# Side-chain replacements in an antibody against a Rap1a domain protein

The surface this antibody covers is made of several helices and a loop that carries a methionine and a tryptophan side by side. It belongs to a Rap1a immunity protein domain-containing protein from Aestuariivirga, and the sequence shown may be just one domain.

Target sequence: MIRTSRLLSAALFALAGLAPLPASAGTVTGQQLLSLCTANMWGKGHATEAAECMGYVIGVSDTFNCIESDHGFTWDSGRGVSQPAMVASVVQWLQNHPEALQFEAHRVVGAALQAAFPCK

Starting antibody Fv: VH: EVQLVESGGGLVQPGGSLRLSCVASGFSFRAFNMNWVRQAPGKGLEWLSYINFNGEKIYYADSVKGRFTISRDNAKNSMYLQMNSLRAEDTAVYYCVRVKFLFLSAGQYFPFDSWGQGTLVTVSS VL: DIVMTQSPLSLPVTPGEPASISCRSSQSLLSNGYNALDWYLQKPGQSPQLLIYLASNRASGVPDRFSGSGSGTDFTLKISRVEAEDVGVYYCMQSYSGVTFGQGTRLEIK

Backbone model:
Amino acid sequence: MIRTSRLLSAALFALAGLAPLPASAGTVTGQQLLSLCTANMWGKGHATEAAECMGYVIGVSDTFNCIESDHGFTWDSGRGVSQPAMVASVVQWLQNHPEALQFEAHRVVGAALQAAFPCK
Amino acid sequence: EVQLVESGGGLVQPGGSLRLSCVASGFSFRAFNMNWVRQAPGKGLEWLSYINFNGEKIYYADSVKGRFTISRDNAKNSMYLQMNSLRAEDTAVYYCVRVKFLFLSAGQYFPFDSWGQGTLVTVSS
Amino acid sequence: DIVMTQSPLSLPVTPGEPASISCRSSQSLLSNGYNALDWYLQKPGQSPQLLIYLASNRASGVPDRFSGSGSGTDFTLKISRVEAEDVGVYYCMQSYSGVTFGQGTRLEIK
């Protein structure tokens, strides 16, 4: 029982060290988000990336407001902000805070929406 | 106060090589997608190449593919165009161009909002 | 490749009068409700500057005498009252599939 537990732990650790790790859900970075939101310029090939960008930003924005914070962030969700304006604020935030490219994207969205659309 | 300053142009013989540089200031260069565009003397504009903010996505016009290489060094706020196997038809002013991001309900859009002053490349015997 | 065709290529205009520049694409530029067409002005001795994006939107700092219209394959740039500072070469650009420019329209004051 205990010996099989240690062998299973070692095997899982060794497999994790040798195989490429699966893409982690919830580990989208600011860089990955900026890449989706500015995946560019050959328009008919980029509708999927634009939808992924919008979906990510909207999804995160639905988790917090002026009453329920997320990681200390709040934003004025009741103000009628358009979805394109929300995405634009996220891209602008990253372009003004390039150090945030390595941070978790949901924190970037939080910071960007709070800065652009603060609560009263 | 966005500034893009190209350099490295000059006179070169056919078959020669040049490396153009673009130094950016007044914005966070490492978060912006960039292009090269050229204009032959007395002629119109021709798009040449694109590089995204981290250098992972690169595209070329067919006219320069295989001869020109775009790159960037975000630590130096600089973009480069390595031009090899130059031909007389490559004679032009070369512009460094910043891409503005727009996200509309219908998708992403990328106008060329800031242009450098250009650097002249002359390919002549 | 999408071919962009401008007309006229040369446009002399009396100051104070309107001007109109046509741009036609070999394919529709309409994607998801918007047209991937921009207009640029290159004034004498200067690099190009953005005037109009997505067919009809004025860039920041562009006077309201400039307007863009059209959809699909046919686009028009209008200047309601030409001023001396409007002299230069006007280019349309598509970014629907790759990037191509029109040949340019040289606007001159008579």
């Amino acid at each position: 029982m205990i010996r099989t537990s240690r062998l299973l732990s070692a095997a899982l650790f060794a497999l994790a060290g040798l195989a490429p790790l699966p893409a982690s859900a919830g580990t989208v970075t600011g860089q990955q988000l900026l890449s989706l939101c500015t995946a560019n310029m050959w328009g008919k090939g980029h509708a999927t990336e634009a939808a992924e960008c919008m979906g990510y930003v909207i999804g995160v924005s639905d988790t917090f407001n002026c009453i329920e914070s997320d990681h200390g962030f709040t934003w004025d969700s009741g103000r009628g902000v358009s979805q394109p304006a929300m995405v634009a604020s996220v891209v602008q935030w990253l372009q003004n805070h390039p150090e945030a490219l390595q941070f978790e994207a949901h924190r970037v969205v939080g910071a960007a929406l709070q800065a652009a659309f603060p609560c009263k | 106060e966005v500034q893009l300053v190209e350099s490295g142009g000059g006179l070169v013989q056919p078959g020669g090589s040049l490396r153009l540089s673009c130094v950016a200031s007044g914005f966070s260069f490492r978060a912006f997608n960039m292009n090269w565009v050229r204009q032959a003397p007395g002629k119109g504009l021709e798009w040449l190449s694109y590089i995204n903010f981290n250098g992972e996505k690169i595209y070329y016009a067919d006219s320069v593919k295989g001869r020109f290489t775009i790159s960037r060094d975000n630590a130096k706020n600089s973009m480069y165009l390595q031009m090899n196997s130059l031909r007389a038809e490559d004679t032009a002013v070369y512009y460094c161009v910043r891409v503005k991001f727009l996200f509309l309900s219908a998708g992403q859009y990328f106008p060329f909002d800031s242009w450098g002053q250009g650097t002249l490349v002359t390919v002549s015997s | 490749d999408i071919v962009m065709t401008q007309s006229p290529l040369s446009l002399p205009v009396t100051p104070g009068e309107p001007a109109s520049i046509s741009c036609r694409s070999s394919q529709s530029l309409l994607s998801n409700g918007y047209n991937a067409l921009d207009w640029y002005l290159q004034k004498p001795g200067q690099s190009p500057q953005l005037l109009i994006y997505l067919a009809s939107n004025r860039a920041s700092g562009v006077p309201d005498r400039f307007s863009g219209s059209g959809s699909g394959t046919d686009f028009t740039l209008k200047i309601s009252r030409v001023e001396a500072e409007d002299v230069g070469v006007y280019y349309c650009m598509q970014s629907y599939s790759g990037v191509t420019f029109g040949q340019g329209t040289r606007l001159e004051i008579k």

All structures and outcomes here are computed: a prediction model's rating of the interface decides each comparison, and nothing is assayed.

Numbering is sequential along each chain, without an antibody numbering scheme. Antibody residues are marked heavy or light, and all others are the target's. Each mutant is compared with the parent sequence, meaning the best design so far.

## Heavy Y50L and heavy F53I

Both positions lie in CDR-H2. Heavy Y50 hydrogen-bonds to target N40 and touches M41, while heavy F53 rests against Q31, L34, S35 and L101. The mutant is predicted to bind worse.

The leucine keeps only M41, and the isoleucine only L34 and S35. Smaller side chains probably cover this surface less well than rings do, although this pair alone cannot show which loss matters.

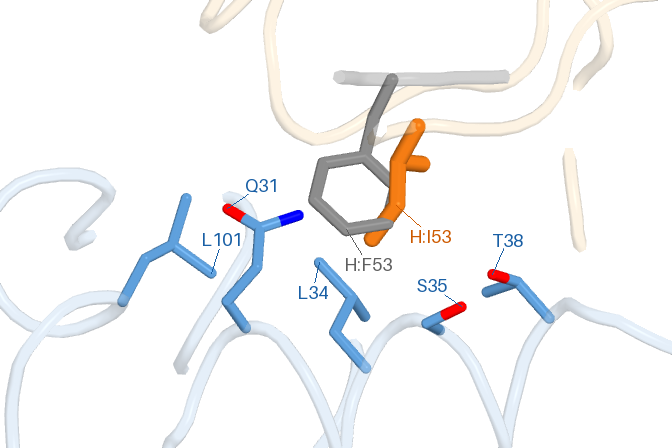
Heavy F53I, with the old side chain in gray, the new one in orange, and target Q31, L34, S35, T38 and L101 in blue. Each close-up shows one of several predicted models, with close polar atoms joined by dashes; the text counts only contacts that most of the models share.

## Heavy Y50I

Here the tyrosine that meets target N40 and M41 is replaced alone. The calculation rates the mutant about level with the parent sequence.

Isoleucine only grazes N40 and W42, and heavy K57 gains a hydrogen bond to S35. The tyrosine's hydrogen bond therefore seems dispensable, which casts suspicion on heavy F53I in the previous mutant.

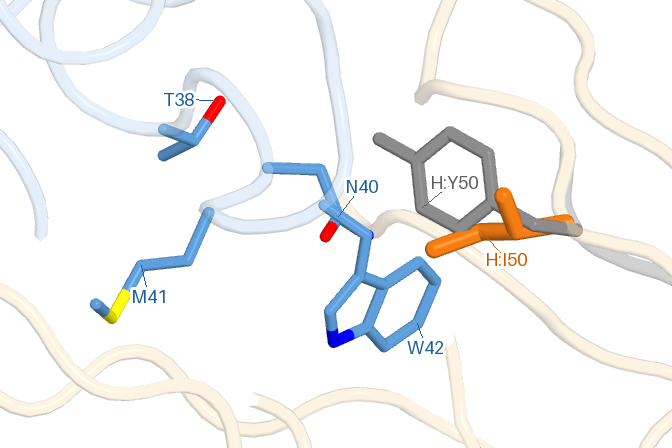
Heavy Y50I beside target T38, N40, M41 and W42.

## Heavy N33L and heavy Y59R

Heavy N33 in CDR-H1 hydrogen-bonds to the backbone of target T38, and heavy Y59 in CDR-H2 lies against W42. This pair is strongly disfavored by the calculation.

The mutant cannot be placed reliably on the target, so its contacts are unknown. Leucine's side chain cannot form the hydrogen bond, and arginine brings a charge where a ring was. Either could be responsible.

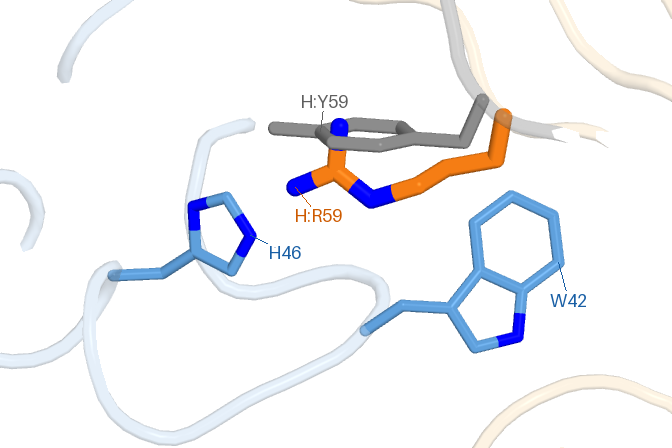
Heavy Y59R with target W42 and H46.

## Heavy F53K and light Y96D

Heavy F53 covers the patch around target L34 and L101. Light Y96 in CDR-L3 touches K44 and shares a backbone hydrogen bond with G43. By the score, the mutant is far inferior.

No trustworthy arrangement of the complex emerges. A charge on a partly hydrophobic patch is a plausible cost, but the aspartate may also contribute.

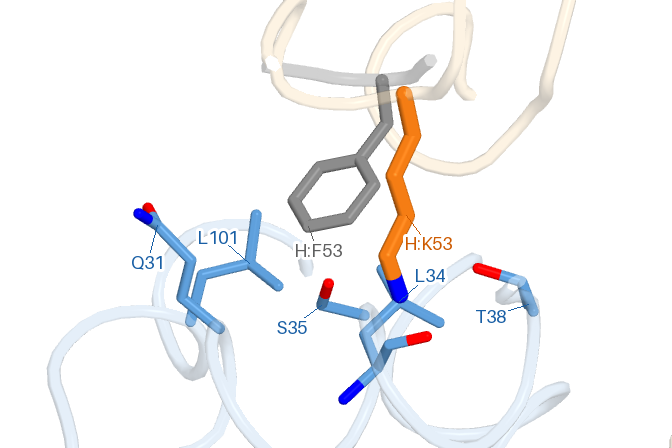
Heavy F53K, laid onto the pose of the parent sequence, with target Q31, L34, S35, T38 and L101.

## Heavy R30G and heavy Y50K

Heavy R30 in CDR-H1 leans on target P98 and hydrogen-bonds to its backbone, while heavy Y50 meets N40 and M41. Predicted binding is much worse.

Glycine loses P98 and merely brushes L101. Lysine still hydrogen-bonds to N40 and also touches W42, so keeping that bond is not enough. The lost arginine contacts, a more flexible loop or a partly buried lysine could each explain the result.

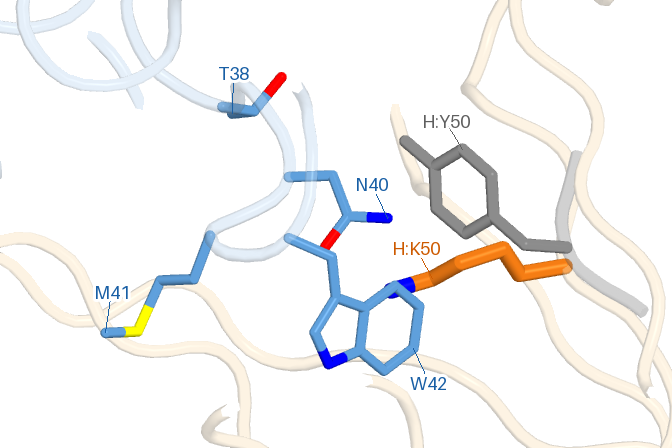
Heavy Y50K among target T38, N40, M41 and W42.

## Heavy F112M

Heavy F112 in CDR-H3 contacts target M41. The calculation strongly disfavors methionine here.

The new side chain finds no lasting contact with the target. Elsewhere, heavy N54 loses Q31 and light Y96 loses K44, though other CDR-H3 residues gain contacts. Since methionine is also hydrophobic, the ring's shape probably matters, perhaps as a support for CDR-H3 itself.

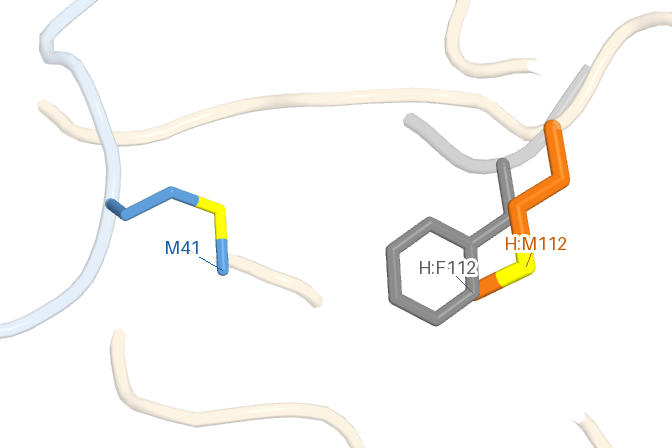
Heavy F112M next to target M41.

## Heavy Y59N

This replacement exchanges a ring lying against target W42 for a small amide. The prediction is essentially unchanged.

Asparagine has no stable hold on the target, while heavy N33 adds a hydrogen bond to T38. The tyrosine's contact appears minor or easily compensated. That makes its removal alone an unlikely explanation for the earlier result with heavy N33L and heavy Y59R.

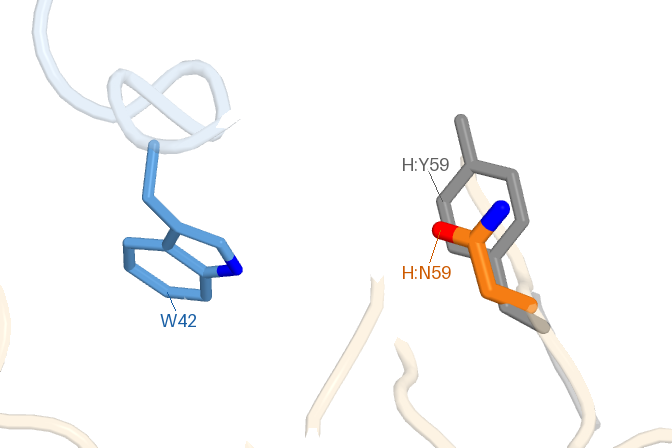
Heavy Y59N and target W42.

## Heavy F53N

The ring spanning target Q31, L34, S35 and L101 is now replaced on its own. The mutant is predicted to bind far worse.

Asparagine touches L34 and hydrogen-bonds to S35, but reaches neither Q31 nor L101. A new hydrogen bond apparently cannot repay the loss of broad nonpolar coverage. This reading also fits the mutants with isoleucine and lysine here.

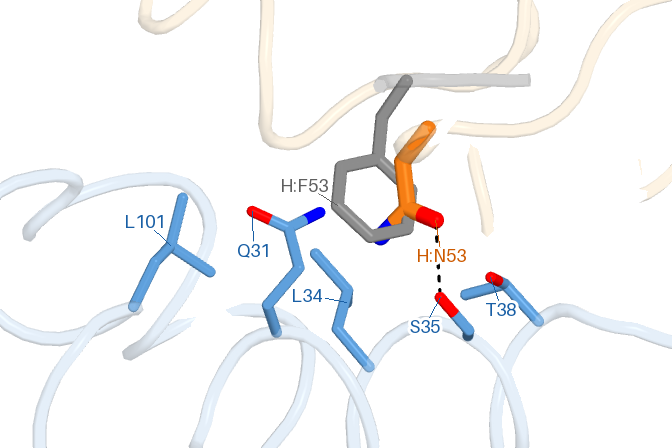
Heavy F53N facing target Q31, L34, S35, T38 and L101.

## Light G98P

Light G98 in CDR-L3 makes only glancing contact with target W42. Proline is favored by the calculation, and this mutant becomes the parent sequence.

The proline ring sits against W42, and heavy Y59 gains contact with M41 and a hydrogen bond to H46. Proline probably helps by offering nonpolar surface to the tryptophan. It also restricts the backbone and may steady the loop.

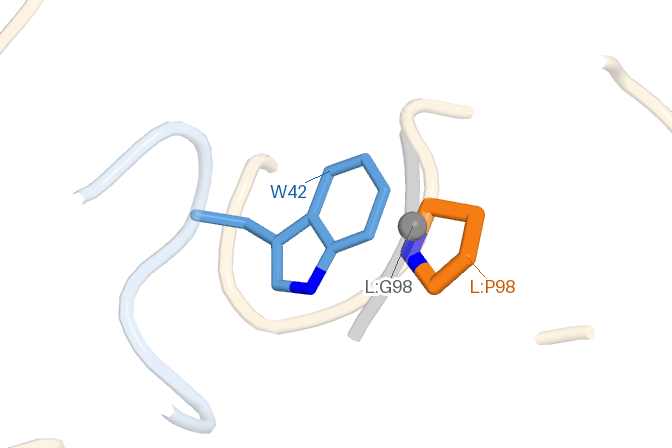
Light G98P alongside target W42.

## Heavy N54R

Heavy N54 in CDR-H2 rests against target Q31. With arginine there, the design is inferior by the score.

Arginine keeps that contact and adds a hydrogen bond to Q31, but heavy Y59 loses its bond to H46 and heavy F110 loses T38. The local contacts do not explain the decline. Those other losses, or the cost of ordering a long side chain, may outweigh the gain.

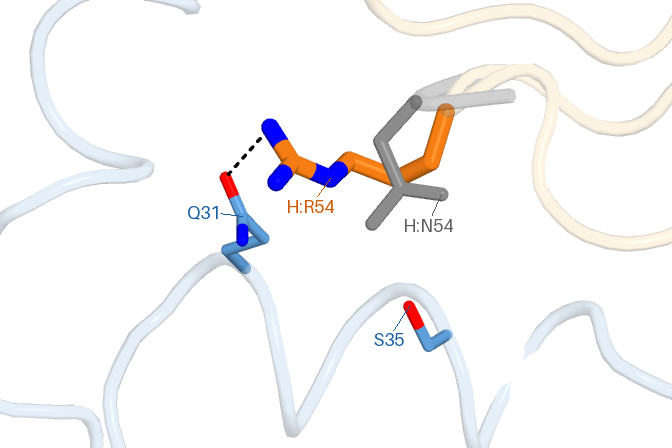
Heavy N54R near target Q31 and S35.

## Heavy R30F and heavy Y50P

Heavy R30 hydrogen-bonds to the backbone of target P98, and in this parent sequence heavy Y50 touches M41. The mutant is heavily disfavored by the calculation.

Phenylalanine lies against P98 and L101 without the hydrogen bond, and proline retains M41. The missing bond may matter, or proline may distort its strand. Both mutants lacking heavy R30 fare badly, but both also alter heavy Y50, so the cause stays open.

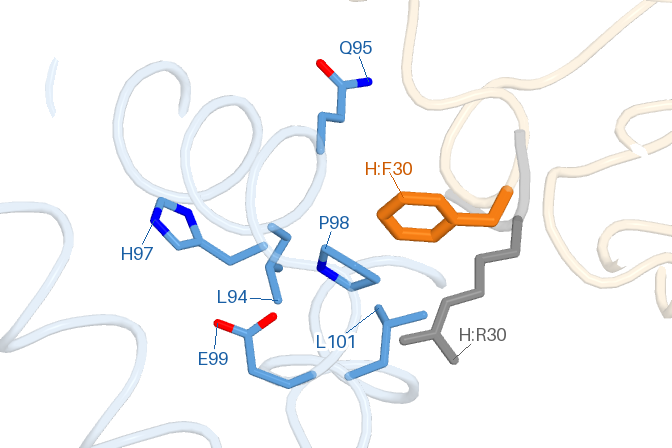
Heavy R30F with target L94, Q95, H97, P98, E99 and L101.

## Heavy F32Y and heavy F103Y

Heavy F32 in CDR-H1 touches target Q95, and heavy F103 in CDR-H3 sits among M54, P84, V87 and A88. Mutant and parent sequence are comparable by the score, so neither replacement is kept.

Each tyrosine has the same partners as the phenylalanine it replaces. The added hydroxyls seem to be accommodated without forming hydrogen bonds to the target.

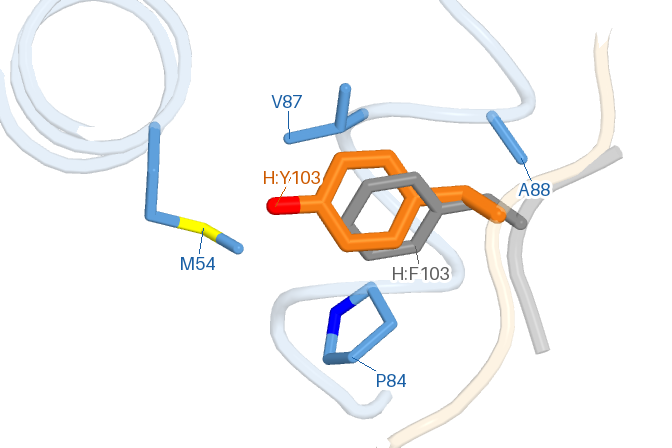
Heavy F103Y amid target M54, P84, V87 and A88.

## Heavy N33S and heavy Y59T

Heavy N33 bonds to the backbone of target T38. Heavy Y59 now touches M41 and W42 and hydrogen-bonds to H46. The model predicts worse binding for this pair.

Serine makes no persistent contact, threonine keeps only M41, and the salt bridge between heavy K57 and target E49 disappears. Both new side chains may simply be too short. The tolerance of heavy Y59N points toward heavy N33S, though that comparison precedes light G98P.

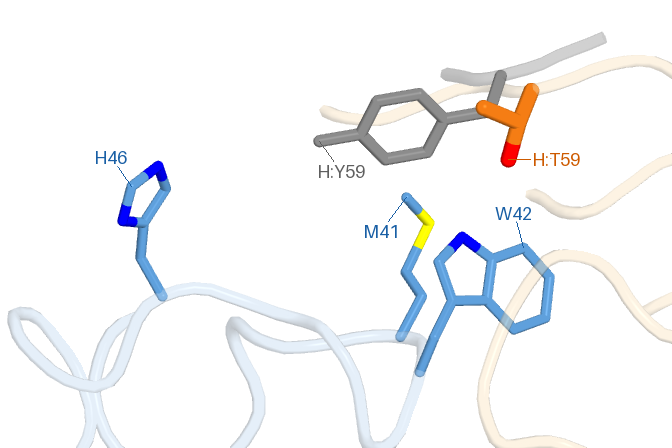
Heavy Y59T beside target M41, W42 and H46.

## Heavy F32W and heavy F103Y

The replaced rings are again those at target Q95 and at the patch of M54, P84, V87 and A88. This mutant is superior by the score, and both replacements join light G98P in the parent sequence.

Tryptophan lies against Q95, and tyrosine keeps M54, P84 and V87. The earlier neutral pair differs only at heavy position 32, which credits the tryptophan, at least alongside heavy Y103. It gains no new partner, but its larger ring may cover Q95 more fully.

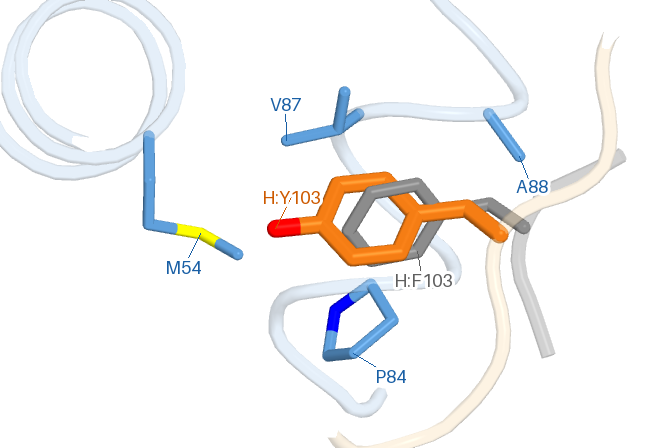
Heavy F103Y shown with target M54, P84, V87 and A88.

## Heavy F110P

Heavy F110 in CDR-H3 spreads across target T38, N40 and M41. Proline here is predicted to bind worse.

Only M41 stays in contact, and the antibody shifts on the target. Heavy N33 loses a hydrogen bond to T38, and heavy F53 loses L101. The broad ring likely helps seat the antibody. Proline adds surface when it replaces glycine, but here it takes surface away.

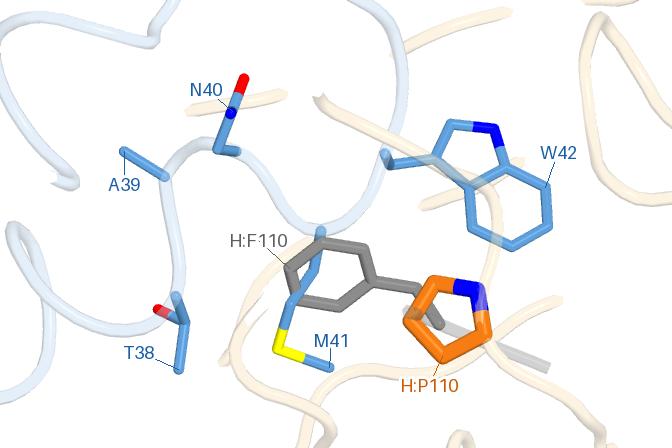
Heavy F110P by target T38, A39, N40, M41 and W42.

## Heavy F101Y

Heavy F101 in CDR-H3 contacts target C37, T38, V87 and V91. The calculation has no clear preference, and the parent sequence stands.

Tyrosine touches T38 and Q95 and leaves the valines, while heavy Y103 picks up C37 and A88 and loses M54. The gains and losses appear to balance.

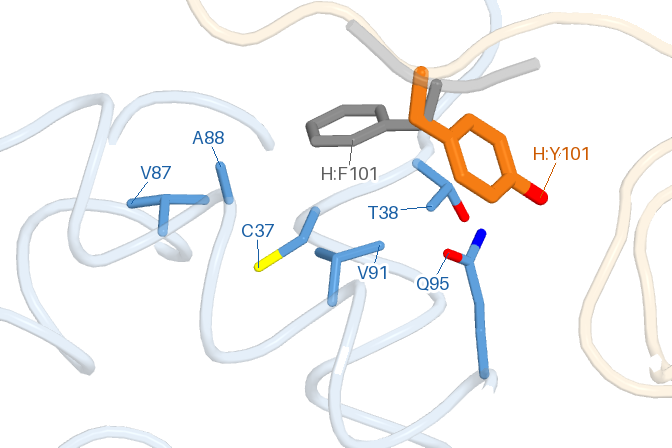
Heavy F101Y with target C37, T38, V87, A88, V91 and Q95.

## The resulting design

The best design carries light G98P, heavy F32W and heavy F103Y. It is predicted to bind far better than the starting antibody, and its interface is modelled with confidence.

Final sequence: VH: EVQLVESGGGLVQPGGSLRLSCVASGFSFRAWNMNWVRQAPGKGLEWLSYINFNGEKIYYADSVKGRFTISRDNAKNSMYLQMNSLRAEDTAVYYCVRVKFLYLSAGQYFPFDSWGQGTLVTVSS VL: DIVMTQSPLSLPVTPGEPASISCRSSQSLLSNGYNALDWYLQKPGQSPQLLIYLASNRASGVPDRFSGSGSGTDFTLKISRVEAEDVGVYYCMQSYSPVTFGQGTRLEIK

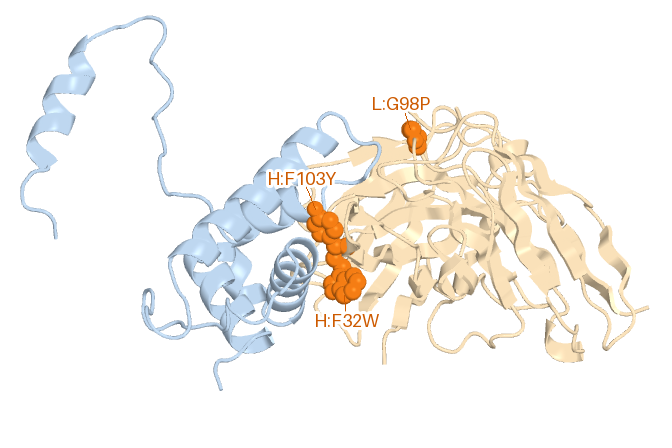
The whole final complex, with the target in pale blue, the antibody in pale orange and the side chains that differ from the start as orange spheres.

## What this target wants from a binder

The predictions favor rings against the target's helices. Heavy F53 is preferred over the patch around L34 and L101, and tryptophan at heavy position 32 over Q95. Heavy positions 101 and 103, near V87, appear to accept phenylalanine or tyrosine.

At the loop bearing target M41 and W42, the predictions favor proline at light position 98 and phenylalanine at heavy positions 110 and 112. Heavy F112 may act indirectly, since it is not among the final design's contacts. Heavy positions 50 and 59 are more forgiving, tolerating isoleucine and asparagine respectively in the starting antibody.

Heavy R30 and heavy N33, whose polar groups can bond to the target's backbone, look worth keeping, although the evidence comes only from paired replacements. The calculations argue against a small polar residue at heavy position 53, arginine at heavy position 54, and removal of the rings at heavy positions 110 and 112. In these models, an added hydrogen bond is no substitute for a well-fitted ring.